The binder covers a largely nonpolar helix near the C-terminus of its target, a PilZ domain-containing protein, along with the loop leading into that helix and a few neighboring residues. It is a 74-residue minibinder that meets this surface mainly through its first and third helices.

Target sequence: MAIQGDFTRRIRMASPWRRQRMCLLVSDAPSPAALRDISAAGAFVETLARPALGTAVELRHPEAGAIRAHVAGVTGDGVALRFDRDGRAVAFALTAIGSDMCRRG

Starting binder: QDHLWSPNIPPPLKRFVRRILRMADPKRNPKKIAAVERAMRDGDLDALLRAGKALLKGIHEDRMRAAREGKLPQ

Structure prediction before any mutation:
């Protein structure tokens, strides 16, 4: 039976040790967005939203608060965001990372 | 009133760093703690991101080890 290959690829997209925190990606309206990757330079979120490239948006995290971003890319599984690299981005990124790691699941 | 850290670090980030330093076991993470404190003193945000991520990973690994041994704190 050769049908299990696609399931293996899908399972590898979710980190087993890191719970994705549900955020809101706000453009003209808020959309659910699962945080997959984050740094001080940006983030990747899994979402059904398809905002235009270069559009200013806001990413809201339940513990890290809100950060302004620009859409750097849109793919089939989500949206890449770019932050201004400053102290607010560092605080947002570390707070989001710490929130994910400190939960026991 | 410990103001040894750079005034250029925003207060919310200082509060977060204090929290993670309290979570860290200094016997298990001495170099990572020192790197975070140096970055905070210097006001070096890029170094702080790198050192902070490393320390958080160490804290997480310590918690996973404690959980496997049945010694996880509250």
């Amino acid at each position: 039976m050769a049908i299990q290959g696609d399931f293996t690829r899908r399972i590898r997209m979710a980190s087993p040790w890191r719970r994705q925190r549900m955020c809101l990606l706000v453009s003209d309206a808020p959309s659910p967005a699962a945080l997959r990757d984050i740094s001080a330079a940006g983030a990747f979120v899994e979402t059904l939203a398809r905002p235009a490239l270069g559009t200013a948006v806001e990413l809201r995290h339940p513990e890290a608060g809100a950060i302004r971003a620009h859409v750097a890319g849109v793919t089939g599984d989500g949206v890449a965001l770019r932050f201004d690299r400053d102290g607010r981005a560092v605080a947002f990124a570390l707070t989001a990372i710490g929130s994910d790691m400190c939960r026991r699941g | 009133q410990d103001h040894l850290w750079s005034p250029n670090i925003p207060p919310p980030l200082k509060r977060f760093v204090r929290r993670i330093l309290r979570m860290a076991d200094p016997k298990r993470n001495p170099k990572k703690i020192a790197a975070v404190e140096r970055a905070m003193r210097d006001g070096d945000l890029d170094a702080l991101l790198r050192a902070g991520k490393a320390l958080l990973k160490g804290i997480h690994e310590d918690r996973m080890r404690a959980a496997r041994e049945g010694k996880l704190p509250q």

Every structure and binding outcome here is a computer prediction rather than a measurement. Each candidate is made from the best design so far, called the parent sequence, and its mutations are carried forward only if it outranks that parent.

## Positions 48 and 57

Benchmarked against the starting binder, the candidate with leucine 48 to valine and lysine 57 to glutamate ranks higher for predicted binding. Both sit on the binder's third helix. Leu48 only grazes the target's Leu94, whereas Val48 rests against its Val90, and Glu57 settles on the target's Met101, which Lys57 hardly reaches.

Elsewhere, the binder's Leu49 picks up target Ile11, while its Leu56 loses target Gly98. Either mutation could account for the gain, and both enter the parent sequence.

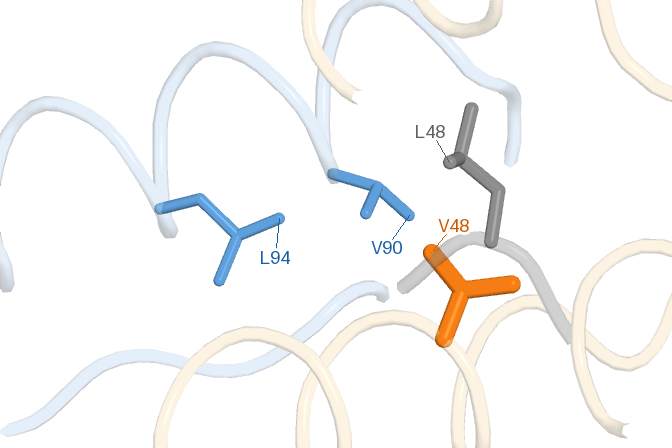
Leucine 48 to valine, with the old side chain in gray, the new one in orange, and the target's Val90 and Leu94 in blue. These views use one predicted model apiece and draw its polar contacts as dashes; only those that persist from model to model count as bonds in the text.

## Histidine at 45

Carrying leucine 45 to histidine, the binder is predicted to bind far worse than the parent sequence. Leu45, on the third helix, covers the target's Asp86, Gly87 and Val90, where loop turns into helix. With histidine, no reliable bound arrangement emerges, perhaps because a polar ring is a poor substitute for an aliphatic side chain here.

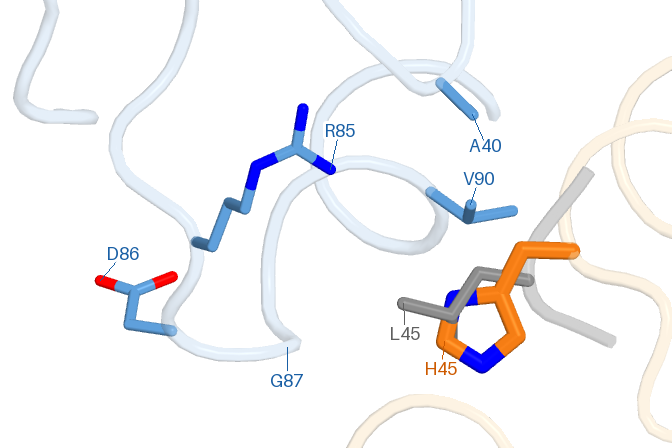
Leucine 45 to histidine near the target's Asp86, Gly87 and Val90.

## Isoleucine at 49

According to the prediction, the leucine 49 to isoleucine candidate binds far worse than the parent sequence. From the third helix, Leu49 reaches the target's Ile11, Ser39, Ala40, Ala93 and Leu94, but the mutant cannot be placed with confidence. The two side chains share size and greasiness, which points to shape: isoleucine branches next to the backbone and may fit this pocket poorly.

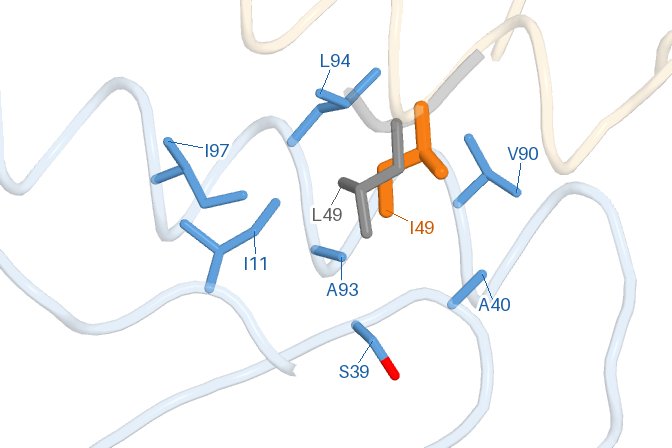
Leucine 49 to isoleucine among the target's Ile11, Ser39, Ala40, Ala93 and Leu94.

## Glycine at 16

The binder bearing phenylalanine 16 to glycine is expected to stick less well than the parent sequence. Phe16, on the first helix, lies against the target's Leu94 and Thr95, and without it the binding geometry is uncertain. Glycine offers no side chain for packing and tends to loosen helices, either of which could contribute.

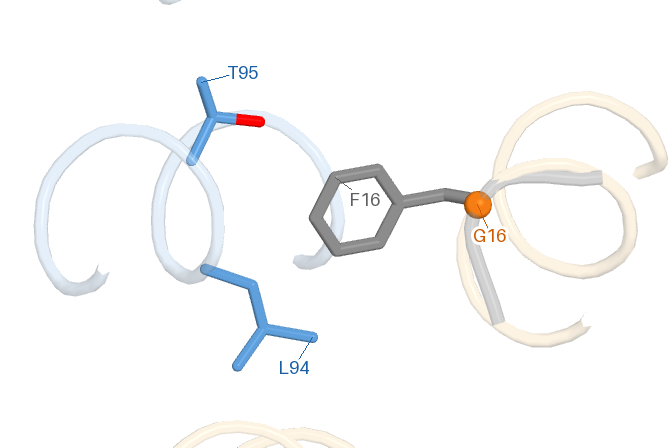
Phenylalanine 16 to glycine, overlaid on the parent's pose beside the target's Leu94 and Thr95.

## Alanine at 16

With phenylalanine 16 to alanine applied, predicted binding is enhanced. Ala16 touches the target's Ala91 in place of Leu94 and Thr95, and the binder shifts. Its Ile20 now meets target Leu94, its Met23 meets target Cys102, and its Leu49 takes over target Val90 from its Leu45. The contacts of binder Leu49 with target Ile11 and binder Glu57 with target Met101 disappear.

A small, helix-friendly side chain may let the binder settle more comfortably without the flexibility of glycine. This candidate becomes the parent sequence.

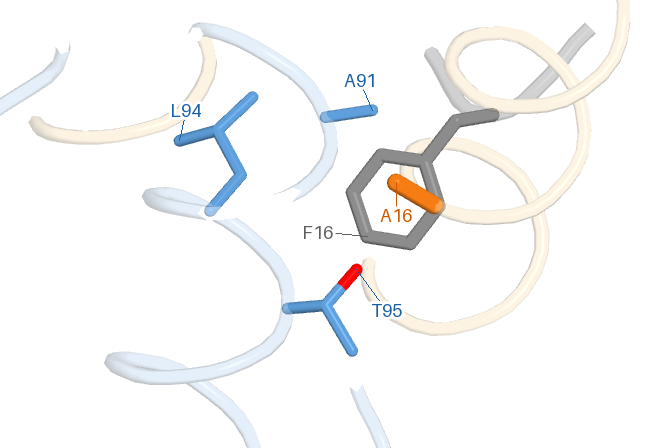
Phenylalanine 16 to alanine facing the target's Ala91, Leu94 and Thr95.

## Phenylalanine at 13

The predicted affinity with leucine 13 to phenylalanine trails that of the parent sequence by a wide margin. Leu13, on the first helix, nestles against the target's Val90 and Ala91, while the mutant finds no convincing fit. A rigid aromatic ring is probably too bulky so close to the target helix.

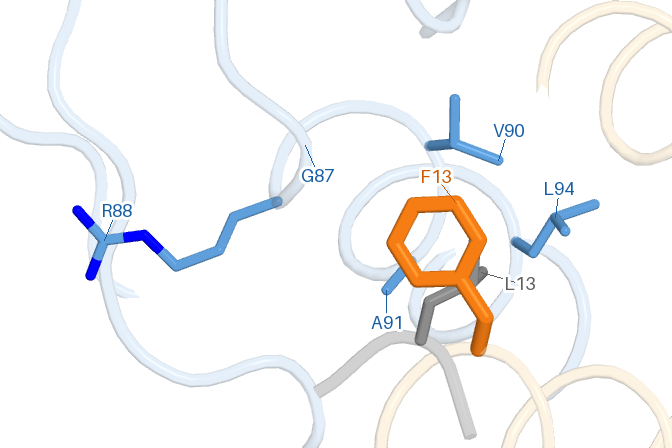
Leucine 13 to phenylalanine beside the target's Gly87, Val90 and Ala91.

## Positions 13 and 60

Set against the parent sequence, the candidate with leucine 13 to methionine and histidine 60 to tyrosine ranks far lower for predicted binding. Met13 keeps leucine's contacts with the target's Val90 and Ala91. On the third helix, His60 leans on the target's Met101, but Tyr60 has no stable partner, and the binder's Leu45 also leaves target Gly87. These losses may matter, as may methionine's flexibility, but the two mutations cannot be judged separately.

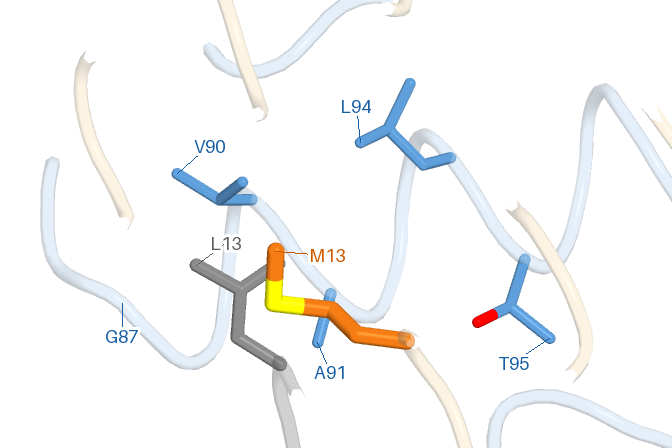
Leucine 13 to methionine near the target's Val90, Ala91 and Leu94.

## Tyrosine at 56

Carrying leucine 56 to tyrosine, the binder is predicted to bind much like the parent sequence. Leu56, on the third helix, covers the target's Ile97, Gly98 and Met101, and tyrosine trades Ile97 for the target's Cys102. The binder's Asp46 and Glu57 also gain contacts with target Phe7 and Met101, respectively. There seems to be room for a ring but no clear reward, so leucine stays.

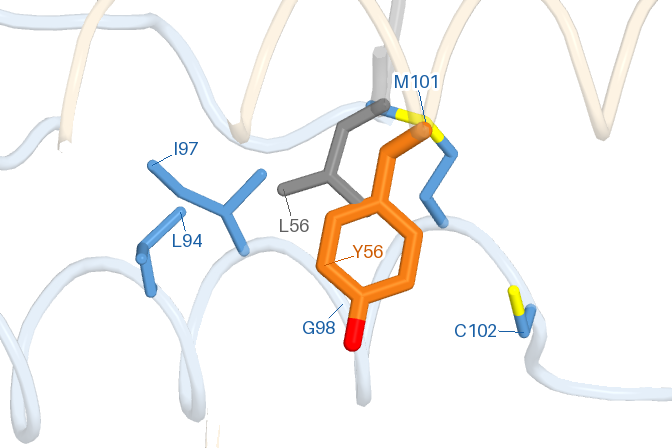
Leucine 56 to tyrosine over the target's Ile97, Gly98, Met101 and Cys102.

## Positions 53 and 56

According to the prediction, the candidate with lysine 53 to asparagine and leucine 56 to aspartate binds far worse than the parent sequence. In the parent's third helix, Lys53 lies against target Ile11, and Leu56 against target Ile97, Gly98 and Met101. The mutant yields no trustworthy complex. Placing aspartate's charge on a nonpolar patch is a plausible cause, though losing lysine's long side chain could also hurt.

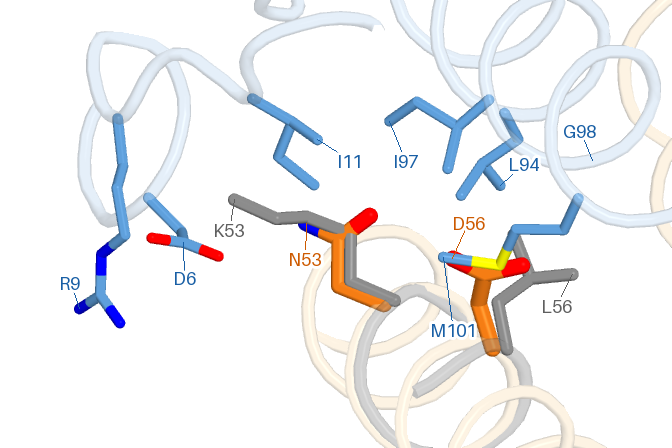
Lysine 53 to asparagine and leucine 56 to aspartate, overlaid on the parent's pose near the target's Ile11, Ile97, Gly98 and Met101.

## Histidine at 19

The binder bearing arginine 19 to histidine is expected to stick about as well as the parent sequence. Arg19, on the first helix, only brushes the target's Glu63 and Thr95, and His19 makes no lasting contact. The position appears peripheral, and arginine is retained.

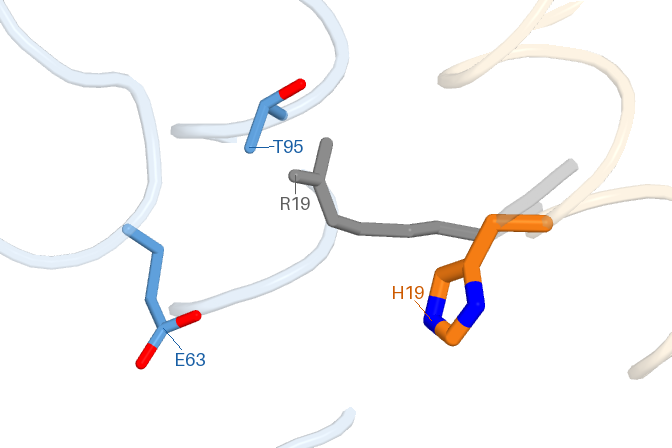
Arginine 19 to histidine with the target's Glu63 and Thr95.

## Isoleucine at 45

With leucine 45 to isoleucine applied, predicted binding is roughly maintained. In the current parent, Leu45 touches the target's Gly87, while Ile45 also reaches its Asp86 and Val90. The added contacts bring no clear gain, so leucine remains. Together with the histidine result, this suggests that aliphatic character matters more here than exact branching.

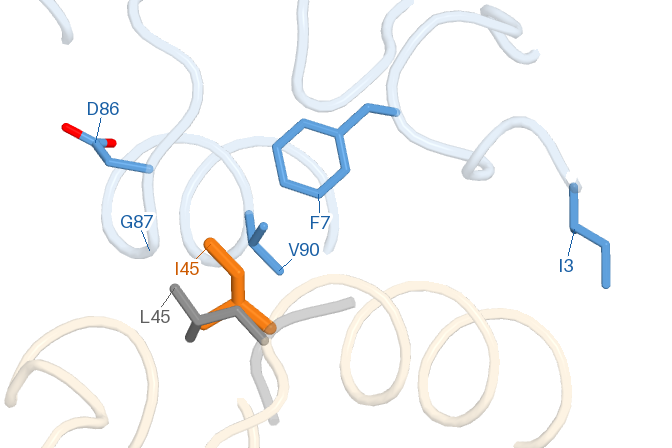
Leucine 45 to isoleucine beside the target's Asp86, Gly87 and Val90.

## Tyrosine at 13

The computed affinity with leucine 13 to tyrosine falls far below that of the parent sequence. Leucine's fit against the target's Val90 and Ala91 gives way to an ill-defined complex. As with phenylalanine, the likely problem is a ring too large for the space.

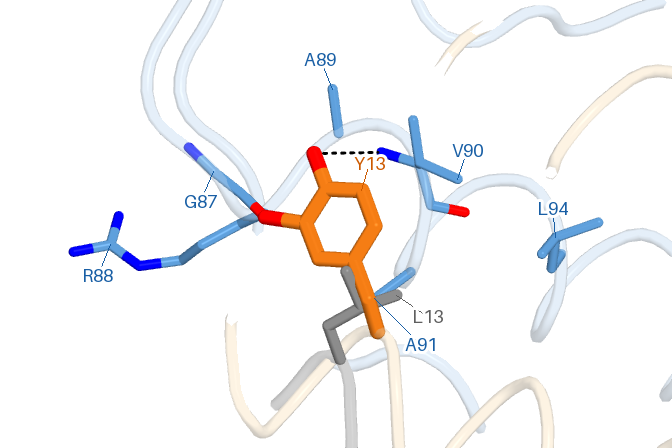
Leucine 13 to tyrosine near the target's Gly87, Val90 and Ala91.

## Positions 12 and 46

Compared with the parent sequence, the candidate with proline 12 to asparagine and aspartate 46 to tyrosine ranks lower for predicted binding. On the first helix, Pro12 and Asn12 alike just skim the target's Ala91. On the third, Asp46 grazes the target's Ile3 and Phe7, whereas Tyr46 sits against that phenylalanine. The contacts do not explain the decline, and either mutation could be responsible.

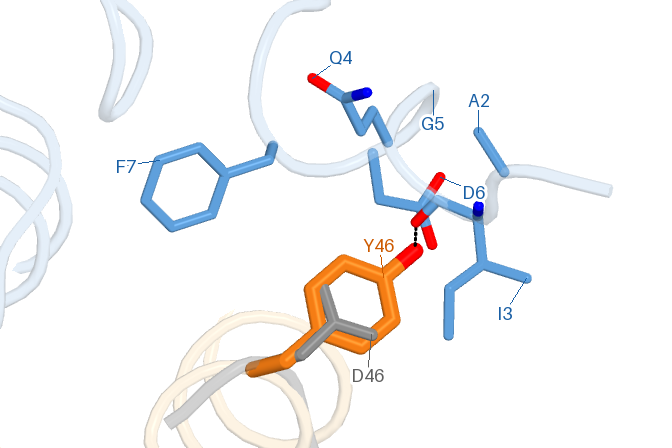
Aspartate 46 to tyrosine beside the target's N-terminal residues, including Ile3 and Phe7.

## Leucine at 10

Carrying proline 10 to leucine, the binder is modelled as binding about as well as the parent sequence. Pro10, in the loop before the first helix, rests on the target's Gly87, while Leu10 finds no consistent partner. That contact seems dispensable, though the parent keeps its proline.

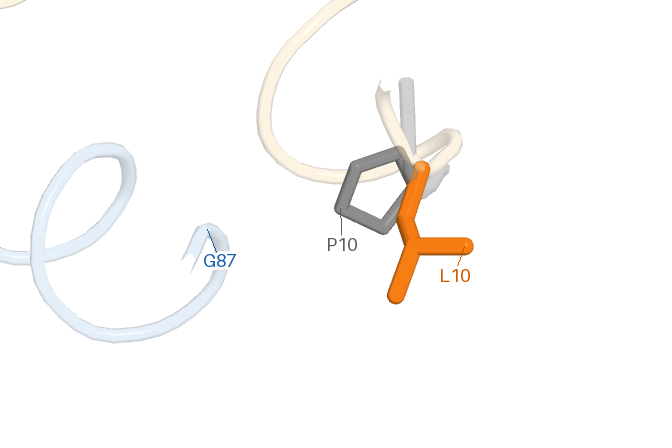
Proline 10 to leucine with the target's Gly87.

## Serine at 16

According to the prediction, the alanine 16 to serine candidate binds worse than the parent sequence. Alanine's nonpolar contact with the target's Ala91 is replaced by a hydrogen bond to its Thr95. That bond may not repay the cost of taking a hydroxyl out of water, and serine, like glycine, favors helices less than alanine does.

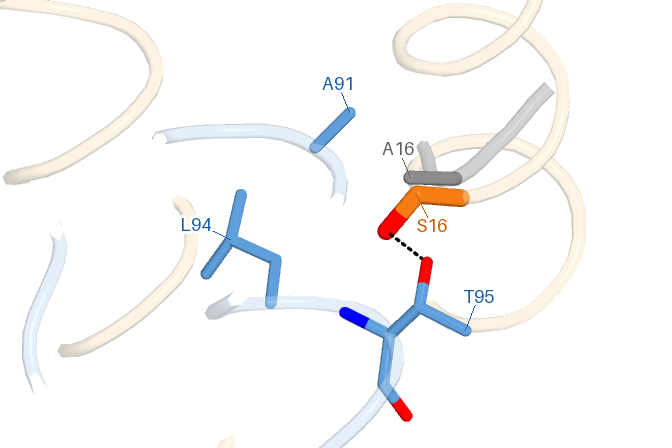
Alanine 16 to serine facing the target's Ala91, Leu94 and Thr95.

## Phenylalanine at 49

The binder bearing leucine 49 to phenylalanine is predicted to stick far better than the parent sequence. Leu49 at this stage touches the target's Phe7, Ala40, Val90 and Leu94. Phe49 gives up target Phe7, keeps the others and adds the target's Ser39, Ala93 and Ile97.

The ring seems to fill the pocket between the target's helix and its Ser39 and Ala40 more completely than leucine, with a reach that isoleucine lacks. This candidate becomes the parent sequence.

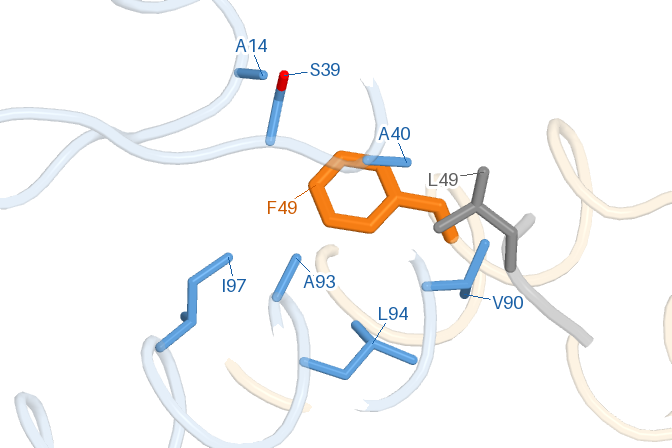
Leucine 49 to phenylalanine among the target's Ser39, Ala40, Val90, Ala93, Leu94 and Ile97.

## Serine at 13

With leucine 13 to serine applied, predicted binding is sharply reduced. Leu13 spans the target's Gly87, Val90 and Ala91, but Ser13 reaches only the glycine. The binder shifts, and its Pro10 loses target Gly87. A small polar side chain presumably leaves the nonpolar patch uncovered, so this position appears sensitive to too little bulk as well as too much.

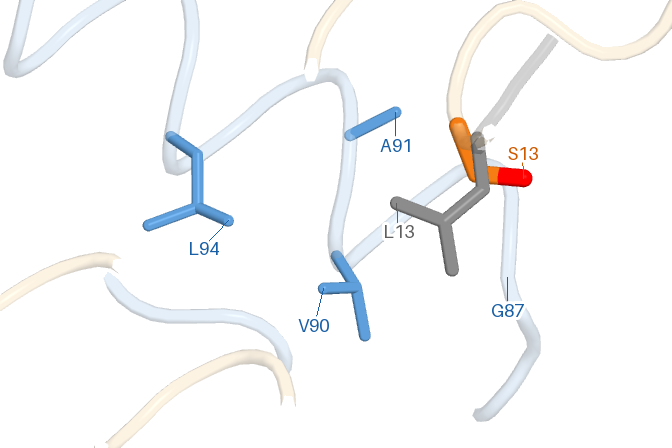
Leucine 13 to serine near the target's Gly87, Val90 and Ala91.

## What this target wants

The best design combines phenylalanine 16 to alanine, leucine 48 to valine, leucine 49 to phenylalanine and lysine 57 to glutamate. It ranks far above the start for predicted binding, and its interface is modelled with confidence.

Final binder: QDHLWSPNIPPPLKRAVRRILRMADPKRNPKKIAAVERAMRDGDLDAVFRAGKALLEGIHEDRMRAAREGKLPQ

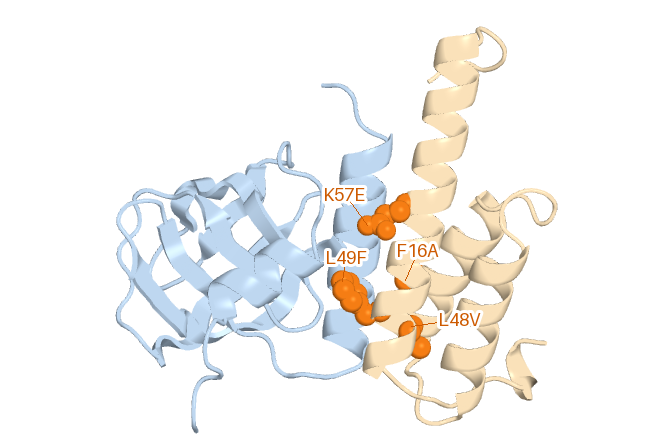
The final complex, with the target in pale blue, the binder in pale orange and the side chains that differ from the start as orange spheres.

The predictions favor a nonpolar binding face with each side chain sized to its site. On the binder's third helix, they prefer phenylalanine at 49, reaching between the target's Ala40 and its helix. Position 45 accepts leucine or isoleucine, and 56 accepts leucine or tyrosine. The binder's Val48 and Glu57 are supported only as a pair.

On the first helix, the predictions favor leucine at 13 against the target's Val90 and Ala91, and alanine at 16. The binder's Ile20, Met23, Lys53 and His60 extend the interface along the target helix, though none is tested alone, while positions 10 and 19 tolerate the changes tried.

The choices predicted to cost binding are aromatic rings or serine at 13, glycine, serine or phenylalanine at 16, histidine at 45 and isoleucine at 49. Aspartate at 56 together with asparagine at 53 is also disfavored, as are methionine at 13 with tyrosine at 60, and asparagine at 12 with tyrosine at 46.